# Mutating a nanobody against an Evansella thioredoxin family protein

The target is a thioredoxin family protein from Evansella: MKEIVNKNNMNILLHTTDVPLLLYFYTPMCGTCKMAKGFLEILENIEQTPPIYKLDINLFKEYGELWKIKSVPCLIYYEKKMPLNKLYAFESITNTYEFIHQRK

The starting nanobody, numbered sequentially along its chain: QVQLVESGGSLVQPGGSLRLSCAASGRTFSILEMGWFRQAPGKEREFVAAIIIPSGFLNYADSAKGRFTLSRDNTKNTVYLQMNSLKPDDTAVYYCAALWLIRSSGGLIVKLYWGQGTQVTVSS

Folding the sequences together gives this model.
């Protein structure tokens, strides 16, 4: 997963993308974030998975408020310049896969 | 091609125990994860328990912790869900799920397979 640490790069990405994006918000001190990261590292190699970027929420606190991110880990499905869906419960690779690939 | 066969669903009294099994069959696939989900009438399907096959990592829903144990037969692509201290709220159809990893020329493909379900009813 590519990490975004620069707010200008984040703004450019969100304004210029024509494809769905997956935005993974975490903190370095989050015990459950390691498991969620592991699931996403497996899934990003799967065909038809949208690009996944990881973001330390402490560097992007404005998005916590703007997108109402209640806790980390949080995976945002971003499409058409909007955060369409959020996943907080990384219970299994299966439920994470369904979130990524079955967004009706 | 690939099939999941659940068995072990039954009617049991509150406080009772039940063991579900799920056997996966198919060709030259690498299983990445196997697990159990359940769906009660009028409710959404919910996660119960899963094992990540390469690592052996087990995860349980909060409702299952301390009462349910997921185990695996490493030689047969079979998982078992031991359910103890059953409550009426555990009444549901229990589905086995398997996530299979397939290599292709363009990369990795994942296929998600569901069993047909096995009914568990907890009633006096």
């Amino acid at each position: 997963m590519k990490e975004i640490v620069n707010k200008n790069n984040m703004n450019i990405l969100l304004h210029t993308t024509d494809v769905p994006l997956l935005l993974y918000f975490y903190t370095p001190m989050c015990g459950t974030c390691k498991m969620a990261k592991g699931f996403l590292e497996i899934l990003e190699n799967i065909e038809q998975t949208p690009p996944i970027y990881k973001l330390d929420i402490n560097l992007f606190k404005e998005y916590g408020e703007l997108w109402k991110i209640k806790s980390v880990p949080c995976l945002i499905y971003y499409e058409k310049k909007m955060p369409l869906n959020k996943l907080y419960a990384f219970e299994s690779i299966t439920n994470t896969y369904e979130f990524i690939h079955q967004r009706k | 091609q690939v099939q999941l066969v659940e068995s072990g669903g039954s009617l049991v009294q509150p406080g009772g125990s039940l063991r579900l099994s799920c056997a996966a069959s198919g060709r030259t696939f690498s299983i990445l994860e196997m697990g159990w989900f359940r769906q009660a009438p009028g409710k959404e399907r919910e996660f119960v328990a899963a094992i990540i096959i390469p690592s052996g990592f087990l995860n349980y829903a909060d409702s299952a912790k301390g009462r349910f144990t997921l185990s695996r037969d490493n030689t047969k692509n079979t998982v078992y869900l031991q359910m103890n201290s059953l409550k009426p709220d555990d009444t549901a159809v229990y589905y086995c799920a398997a996530l299979w990893l397939i290599r292709s020329s363009g990369g990795l493909i994942v296929k998600l397979y569901w069993g047909q379900g096995t009914q568990v009813t907890v009633s006096s």

All structures and binding effects here are computed predictions, and none have been measured.

## Gly107 to Lys and Ile109 to Arg

In silico, mutating the binder's Gly107 to Lys and Ile109 to Arg improves affinity over the starting design. Both sit in CDR3, near the target's Glu47. Position 107 trades a backbone hydrogen bond to that glutamate for a light touch, while Arg109 packs against it where isoleucine only grazed it. Positive charge plausibly suits this acidic spot, though neither mutation is tested alone. This design becomes the baseline.

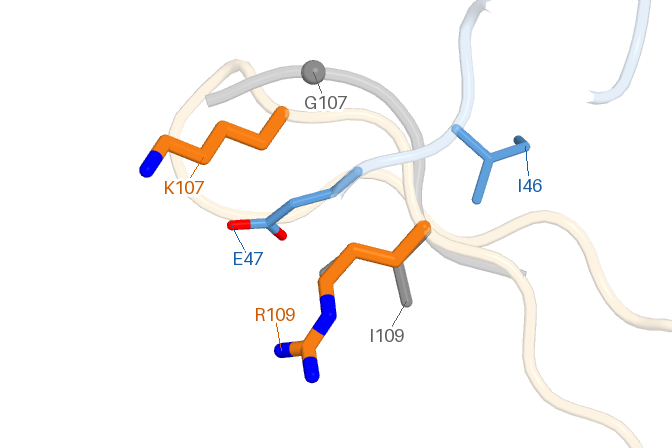
Gly107 to Lys and Ile109 to Arg near the target's Ile46 and Glu47, with old side chains gray, new ones orange and target residues blue. Each close-up shows one of several predicted models, with close polar atoms joined by dashes; the text follows the consensus of the predictions, so the two can differ.

## Asn59 to Ser and Leu99 to Ser

Changing Asn59 in CDR2 and Leu99 in CDR3 to serine sends predicted binding sharply downward. Asn59 hydrogen bonds to the backbone of the target's Glu91, and Leu99 packs against the target's Ile93 and Tyr97. Serine may be too short for either job, but the variant has no reliable pose to inspect. The baseline stays.

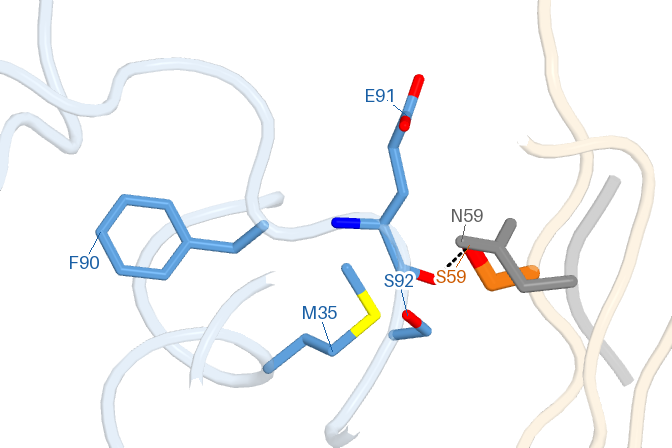
Asn59 to Ser beside the target's Met35, Phe90, Glu91 and Ser92.

## Glu33 to Gln and Leu112 to Arg

With Glu33 to Gln and Leu112 to Arg, the modelled complex seems much more loosely bound, and its arrangement is uncertain. Glu33 in CDR1 normally hydrogen bonds to the target's Thr94 and to the backbone of Ile93 and Thr94. Glutamine removes its charge and turns one acceptor into a donor. Leu112 in CDR3 lies against the target's helix at Thr94, Tyr97 and Glu98, where arginine may fit poorly. Neither is kept.

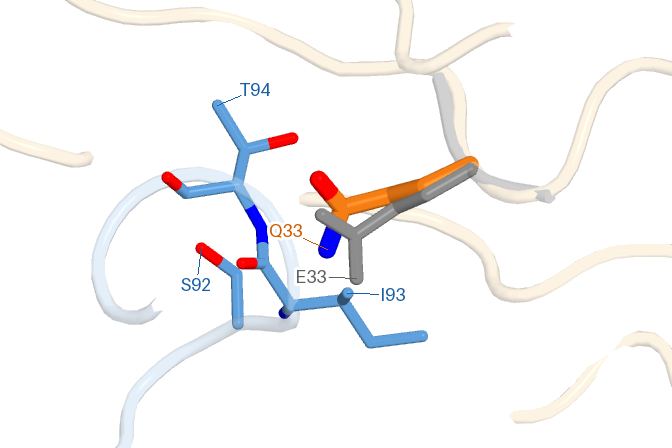
Glu33 to Gln, overlaid on the baseline pose, with the target's Ser92, Ile93 and Thr94.

## Leu101 to Ser and Leu108 to Ile

Against the baseline, the CDR3 pair Leu101 to Ser and Leu108 to Ile likely ties on predicted binding. Serine gives up only a faint contact with the target's Ile46. Ile108, like leucine, packs against the target's Asn45 and Ile46 and keeps a backbone-to-backbone hydrogen bond with Glu47. Little changes, and the baseline stands.

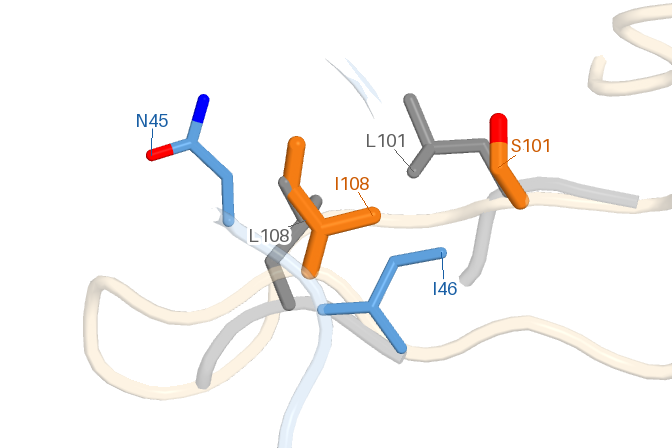
Leu101 to Ser and Leu108 to Ile near the target's Asn45 and Ile46.

## Leu108 to Ile and Leu112 to Phe

It seems that Leu108 to Ile with Leu112 to Phe is strongly unfavorable to predicted binding. No dependable pose emerges. Since Ile108 was tolerated in the previous design, suspicion falls on Phe112, whose rigid ring may not fit where leucine meets the target's Thr94, Tyr97 and Glu98. The pair is dropped.

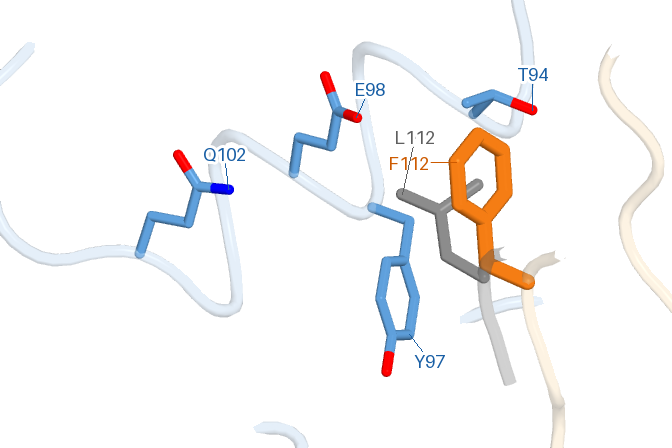
Leu112 to Phe against the target's Thr94, Tyr97, Glu98 and Gln102.

## Lys107 to Asp and Leu112 to Tyr

The computed effect of Lys107 to Asp and Leu112 to Tyr on binding is strongly negative. Aspartate puts a negative charge where lysine brushed the target's Glu47, and tyrosine brings another ring to the target's helix. Repulsion or crowding could be responsible, but the complex is too uncertain to tell. Both are discarded.

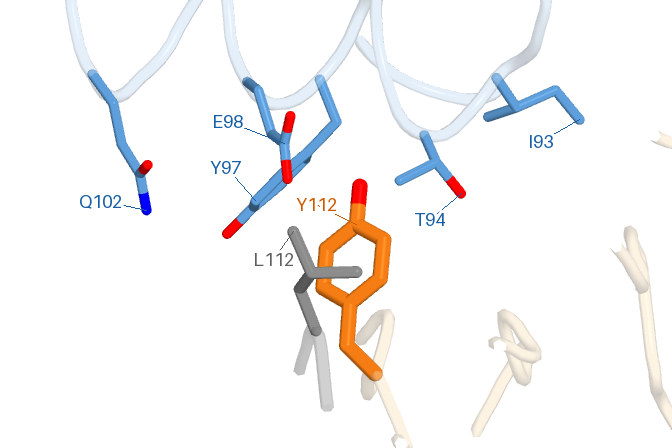
Leu112 to Tyr with the target's Ile93, Thr94, Tyr97, Glu98 and Gln102.

## Leu32 to Lys and Leu101 to Tyr

In silico, affinity falls far below the baseline with Leu32 to Lys in CDR1 and Leu101 to Tyr in CDR3. Lysine loses leucine's light contact with the target's hydrophobic Ile42, which the binder's Tyr101 and Leu108 now pack against. Meanwhile, the binder's Leu108 and Arg109 lose their hold on the target's Glu47, and Leu99 leaves the target's Tyr97. The new packing seems to come at the cost of CDR3's fit, and the baseline stays.

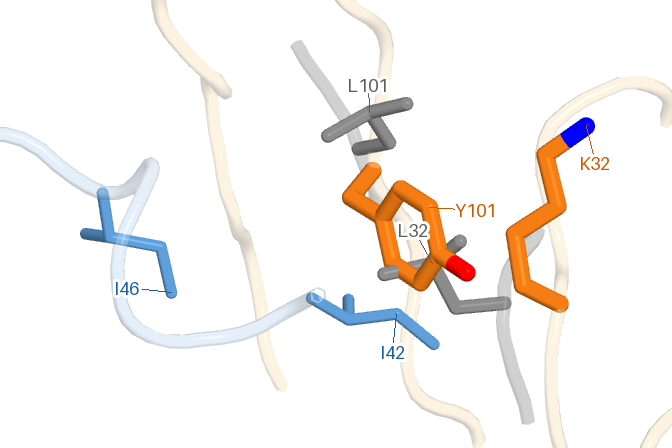
Leu32 to Lys and Leu101 to Tyr near the target's Ile42 and Ile46.

## Asn59 to Trp and Leu112 to Met

For Asn59 to Trp with Leu112 to Met, predicted binding heads steeply downward, with no trustworthy pose. Tryptophan is much larger than asparagine and is unlikely to reproduce its hydrogen bond to the target's Glu91 backbone. Methionine stays hydrophobic but lacks leucine's branched shape. Either could contribute, and neither is kept.

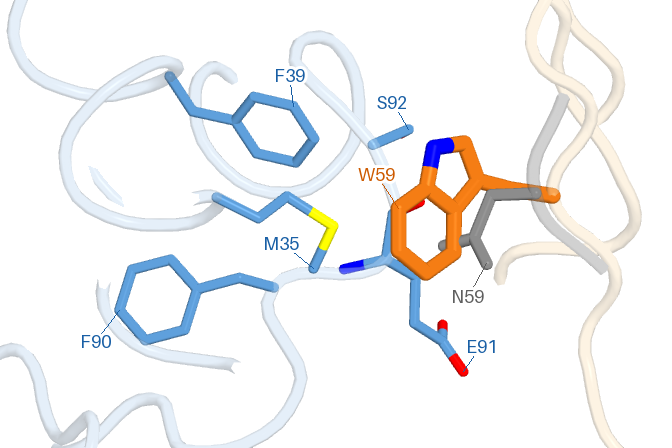
Asn59 to Trp among the target's Met35, Phe39, Phe90, Glu91 and Ser92.

## Leu108 to Asn and Leu112 to Ser

With Leu108 to Asn and Leu112 to Ser, the modelled complex seems more loosely bound. Asn108 keeps the backbone hydrogen bond to the target's Glu47 but stops packing against Asn45 and Ile46. Ser112 only skims the target's Tyr97 and Glu98. These polar replacements probably bury too little surface, so both leucines remain.

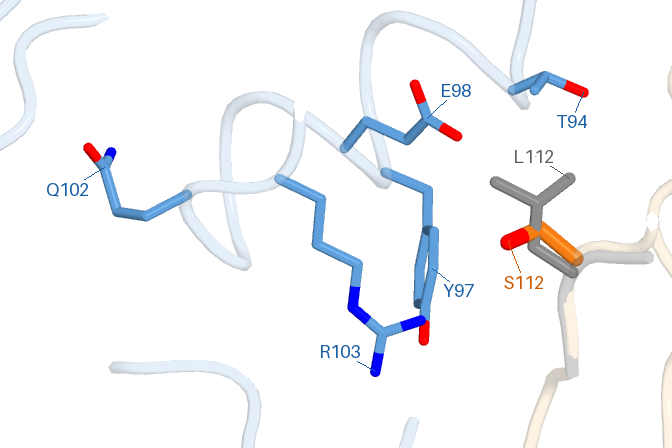
Leu112 to Ser facing the target's Thr94, Tyr97, Glu98, Gln102 and Arg103.

## Leu32 to Tyr and Trp100 to Leu

Against the baseline, Leu32 to Tyr with Trp100 to Leu likely wins on predicted binding. Where leucine only grazed the target's Ile42, Tyr32 packs against both Ile42 and Ile93, suggesting that a broad ring suits this hydrophobic patch. Position 100 in CDR3 has no lasting target contact with either residue, though it could shape the loop.

Elsewhere, the binder's Leu99 and Trp114 gain packing on the target's Thr94, and Leu101 on the target's Ile42, while Arg109 loosens from the target's Glu47. Both mutations enter the baseline.

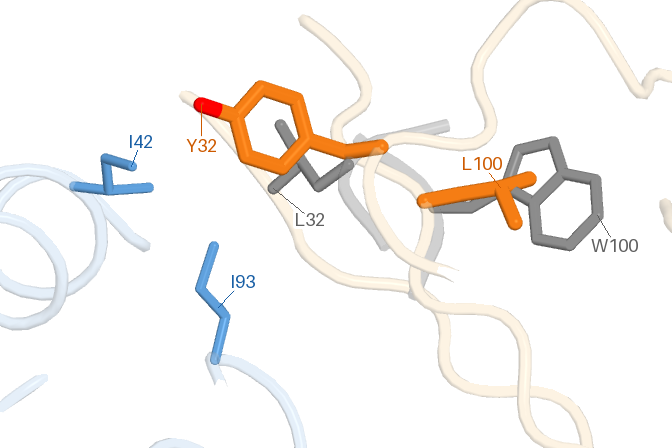
Leu32 to Tyr and Trp100 to Leu, shown with the target's Ile42 and Ile93.

## Tyr32 to His and Val110 to Glu

Placed in the new baseline, Tyr32 to His with Val110 to Glu seems highly unfavorable to computed binding and leaves the pose unresolved. Histidine offers the target's Ile42 and Ile93 a smaller, more polar ring. Glutamate introduces a charge where CDR3's Val110 packs against the target's Ile46 and Tyr97. Both plausibly spoil hydrophobic contacts, and neither is kept.

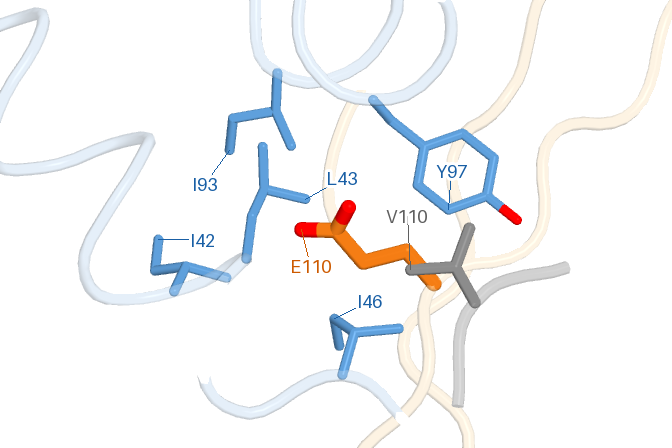
Val110 to Glu, overlaid on the baseline pose, with the target's Ile42, Leu43, Ile46, Ile93 and Tyr97.

## Leu58 to Ile and Val110 to Ala

The predicted effect of Leu58 to Ile and Val110 to Ala on binding is positive. Position 58 in CDR2 makes no steady target contact before or after, and Ala110 still packs against the target's Ile46 and Tyr97. The binder's Leu101 shifts from the target's Ile42 to Ile46, while Leu99 and Trp114 give up the target's Thr94. A smaller side chain may let CDR3 settle differently, but the contacts don't clearly explain the gain. This becomes the baseline.

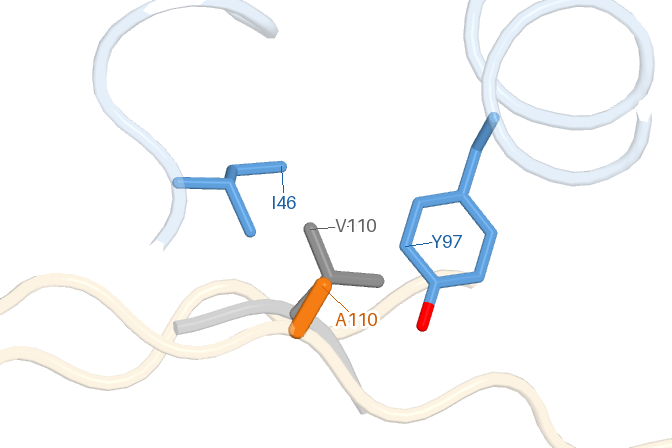
Val110 to Ala beside the target's Ile46 and Tyr97.

## Ile52 to Phe and Leu112 to Ile

In silico, Ile52 to Phe with Leu112 to Ile lowers affinity relative to the baseline. In CDR2, Phe52 extends isoleucine's contact with the target's Ile93 to Phe39 and Ile42, and Ile112 keeps leucine's partners. However, the binder's Tyr32 loses the target's Ile42, and framework Phe37 loses the target's Asn95. The new ring may compete with Tyr32, or Ile112 may fit less well. The baseline stays.

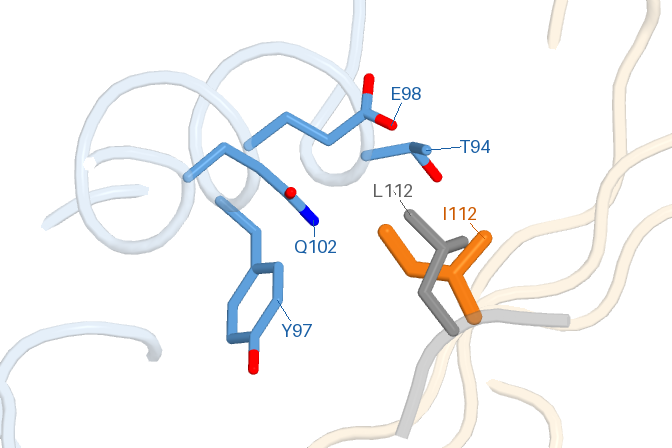
Leu112 to Ile against the target's Thr94, Tyr97, Glu98 and Gln102.

## Phe57 to Thr and Leu112 to Gly

Phe57 to Thr with Leu112 to Gly moves predicted binding downward. Threonine loses the CDR2 ring's packing on the target's Met35, glycine leaves the target's helix untouched, and the binder's Asn59 loses its hydrogen bond. New hydrogen bonds from the binder's Ala110 backbone and Trp114 to the target's Tyr97 and Glu98, respectively, apparently cannot compensate. The pair is dropped.

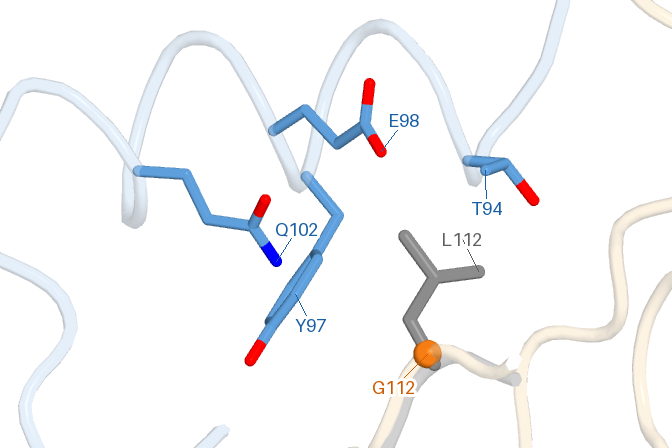
Leu112 to Gly opposite the target's Thr94, Tyr97, Glu98 and Gln102.

## Leu99 to Glu and Arg109 to Asn

With Leu99 to Glu and Arg109 to Asn, the modelled complex seems far more loosely bound and has no convincing pose. Burying glutamate against the target's Ile93 and Tyr97 would probably be costly. Arg109 now only brushes the target's Ile46 and Glu47, though losing its charge could matter too. Neither is kept.

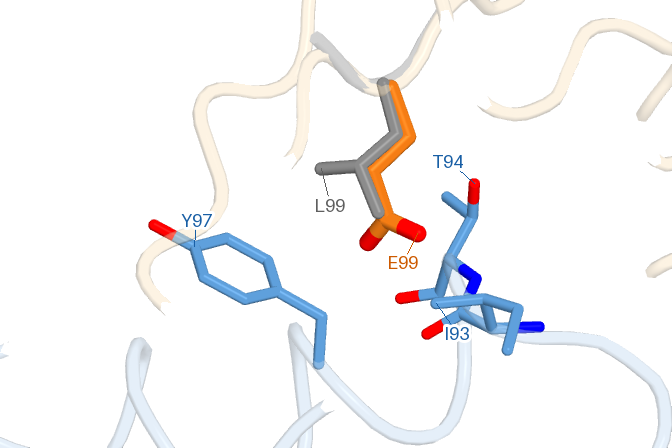
Leu99 to Glu, overlaid on the baseline pose, with the target's Ile93, Thr94 and Tyr97.

## Ala50 to Leu and Arg109 to Glu

Against the baseline, Ala50 to Leu with Arg109 to Glu likely loses heavily on predicted binding. In CDR2, Leu50 packs against the target's Ser92, which alanine only grazed, while Glu109 has no steady target contact. These small contact changes don't explain so large a drop, though crowding or repulsion from the target's Glu47 might. The baseline stays.

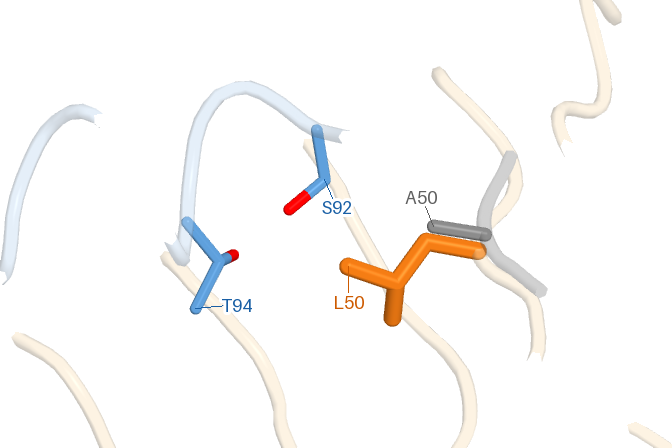
Ala50 to Leu near the target's Ser92 and Thr94.

## Ile52 to Phe and Ala97 to Phe

It seems that Ile52 to Phe with Ala97 to Phe is very unfavorable to predicted binding, and no reliable pose results. The binder's Ala97, at the base of CDR3, lightly touches the target's Thr94 and may have no room for a ring. Phe52 held a pose earlier, which casts suspicion on Phe97 without isolating it. Both are dropped.

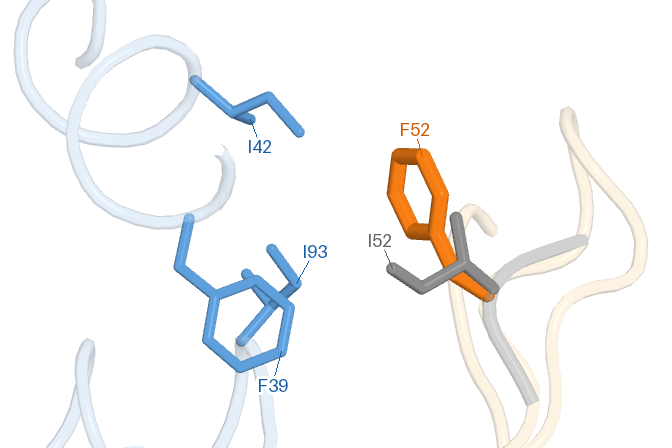
Ile52 to Phe, overlaid on the baseline pose, with the target's Phe39, Ile42 and Ile93.

## What this target wants

The best design carries Leu32 to Tyr, Leu58 to Ile, Trp100 to Leu, Gly107 to Lys, Ile109 to Arg and Val110 to Ala: QVQLVESGGSLVQPGGSLRLSCAASGRTFSIYEMGWFRQAPGKEREFVAAIIIPSGFINYADSAKGRFTLSRDNTKNTVYLQMNSLKPDDTAVYYCAALLLIRSSGKLRAKLYWGQGTQVTVSS

It is predicted to bind far better than the start, with a confidently modelled interface.

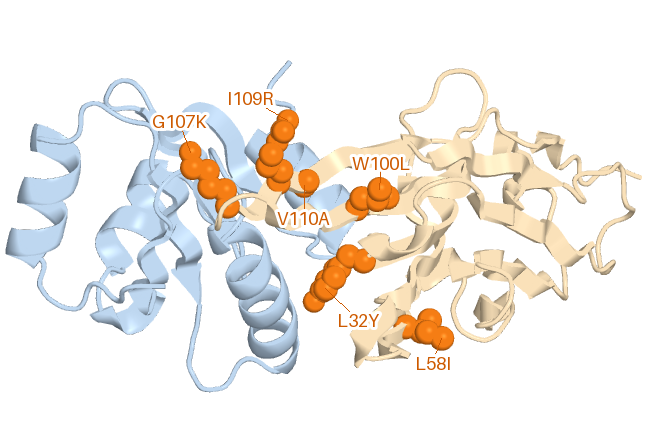
The final complex, with the target pale blue, the binder pale orange and side chains that differ from the start as orange spheres.

The predictions favor hydrophobic cover for the target's Ile42, Ile46, Ile93 and Tyr97. The binder supplies it with an aromatic Tyr32, aliphatic Ile52, Leu99, Leu101 and Leu108, and a small Ala110. Its Phe57 covers the target's Met35, while framework Phe37 and Phe47 lie along the target's Glu91 to Asn95 stretch. Leucine looks best at binder position 112, since every design replacing it fares worse, though always alongside a second mutation.

Around that packing, the models favor keeping the hydrogen bonds from the binder's Glu33, Asn59 and Leu108 backbone. They also favor positive charge facing the target's glutamates: in the final model, the binder's Lys107 forms a salt bridge with Glu47, and framework Arg45 with Glu98.

Because mutations come in pairs, the cautions are inferences. The predictions argue against acidic residues at binder positions 107 and 109, charged or small polar residues at 32, 99 and 110, and extra bulk at 50, 52, 59 and 97.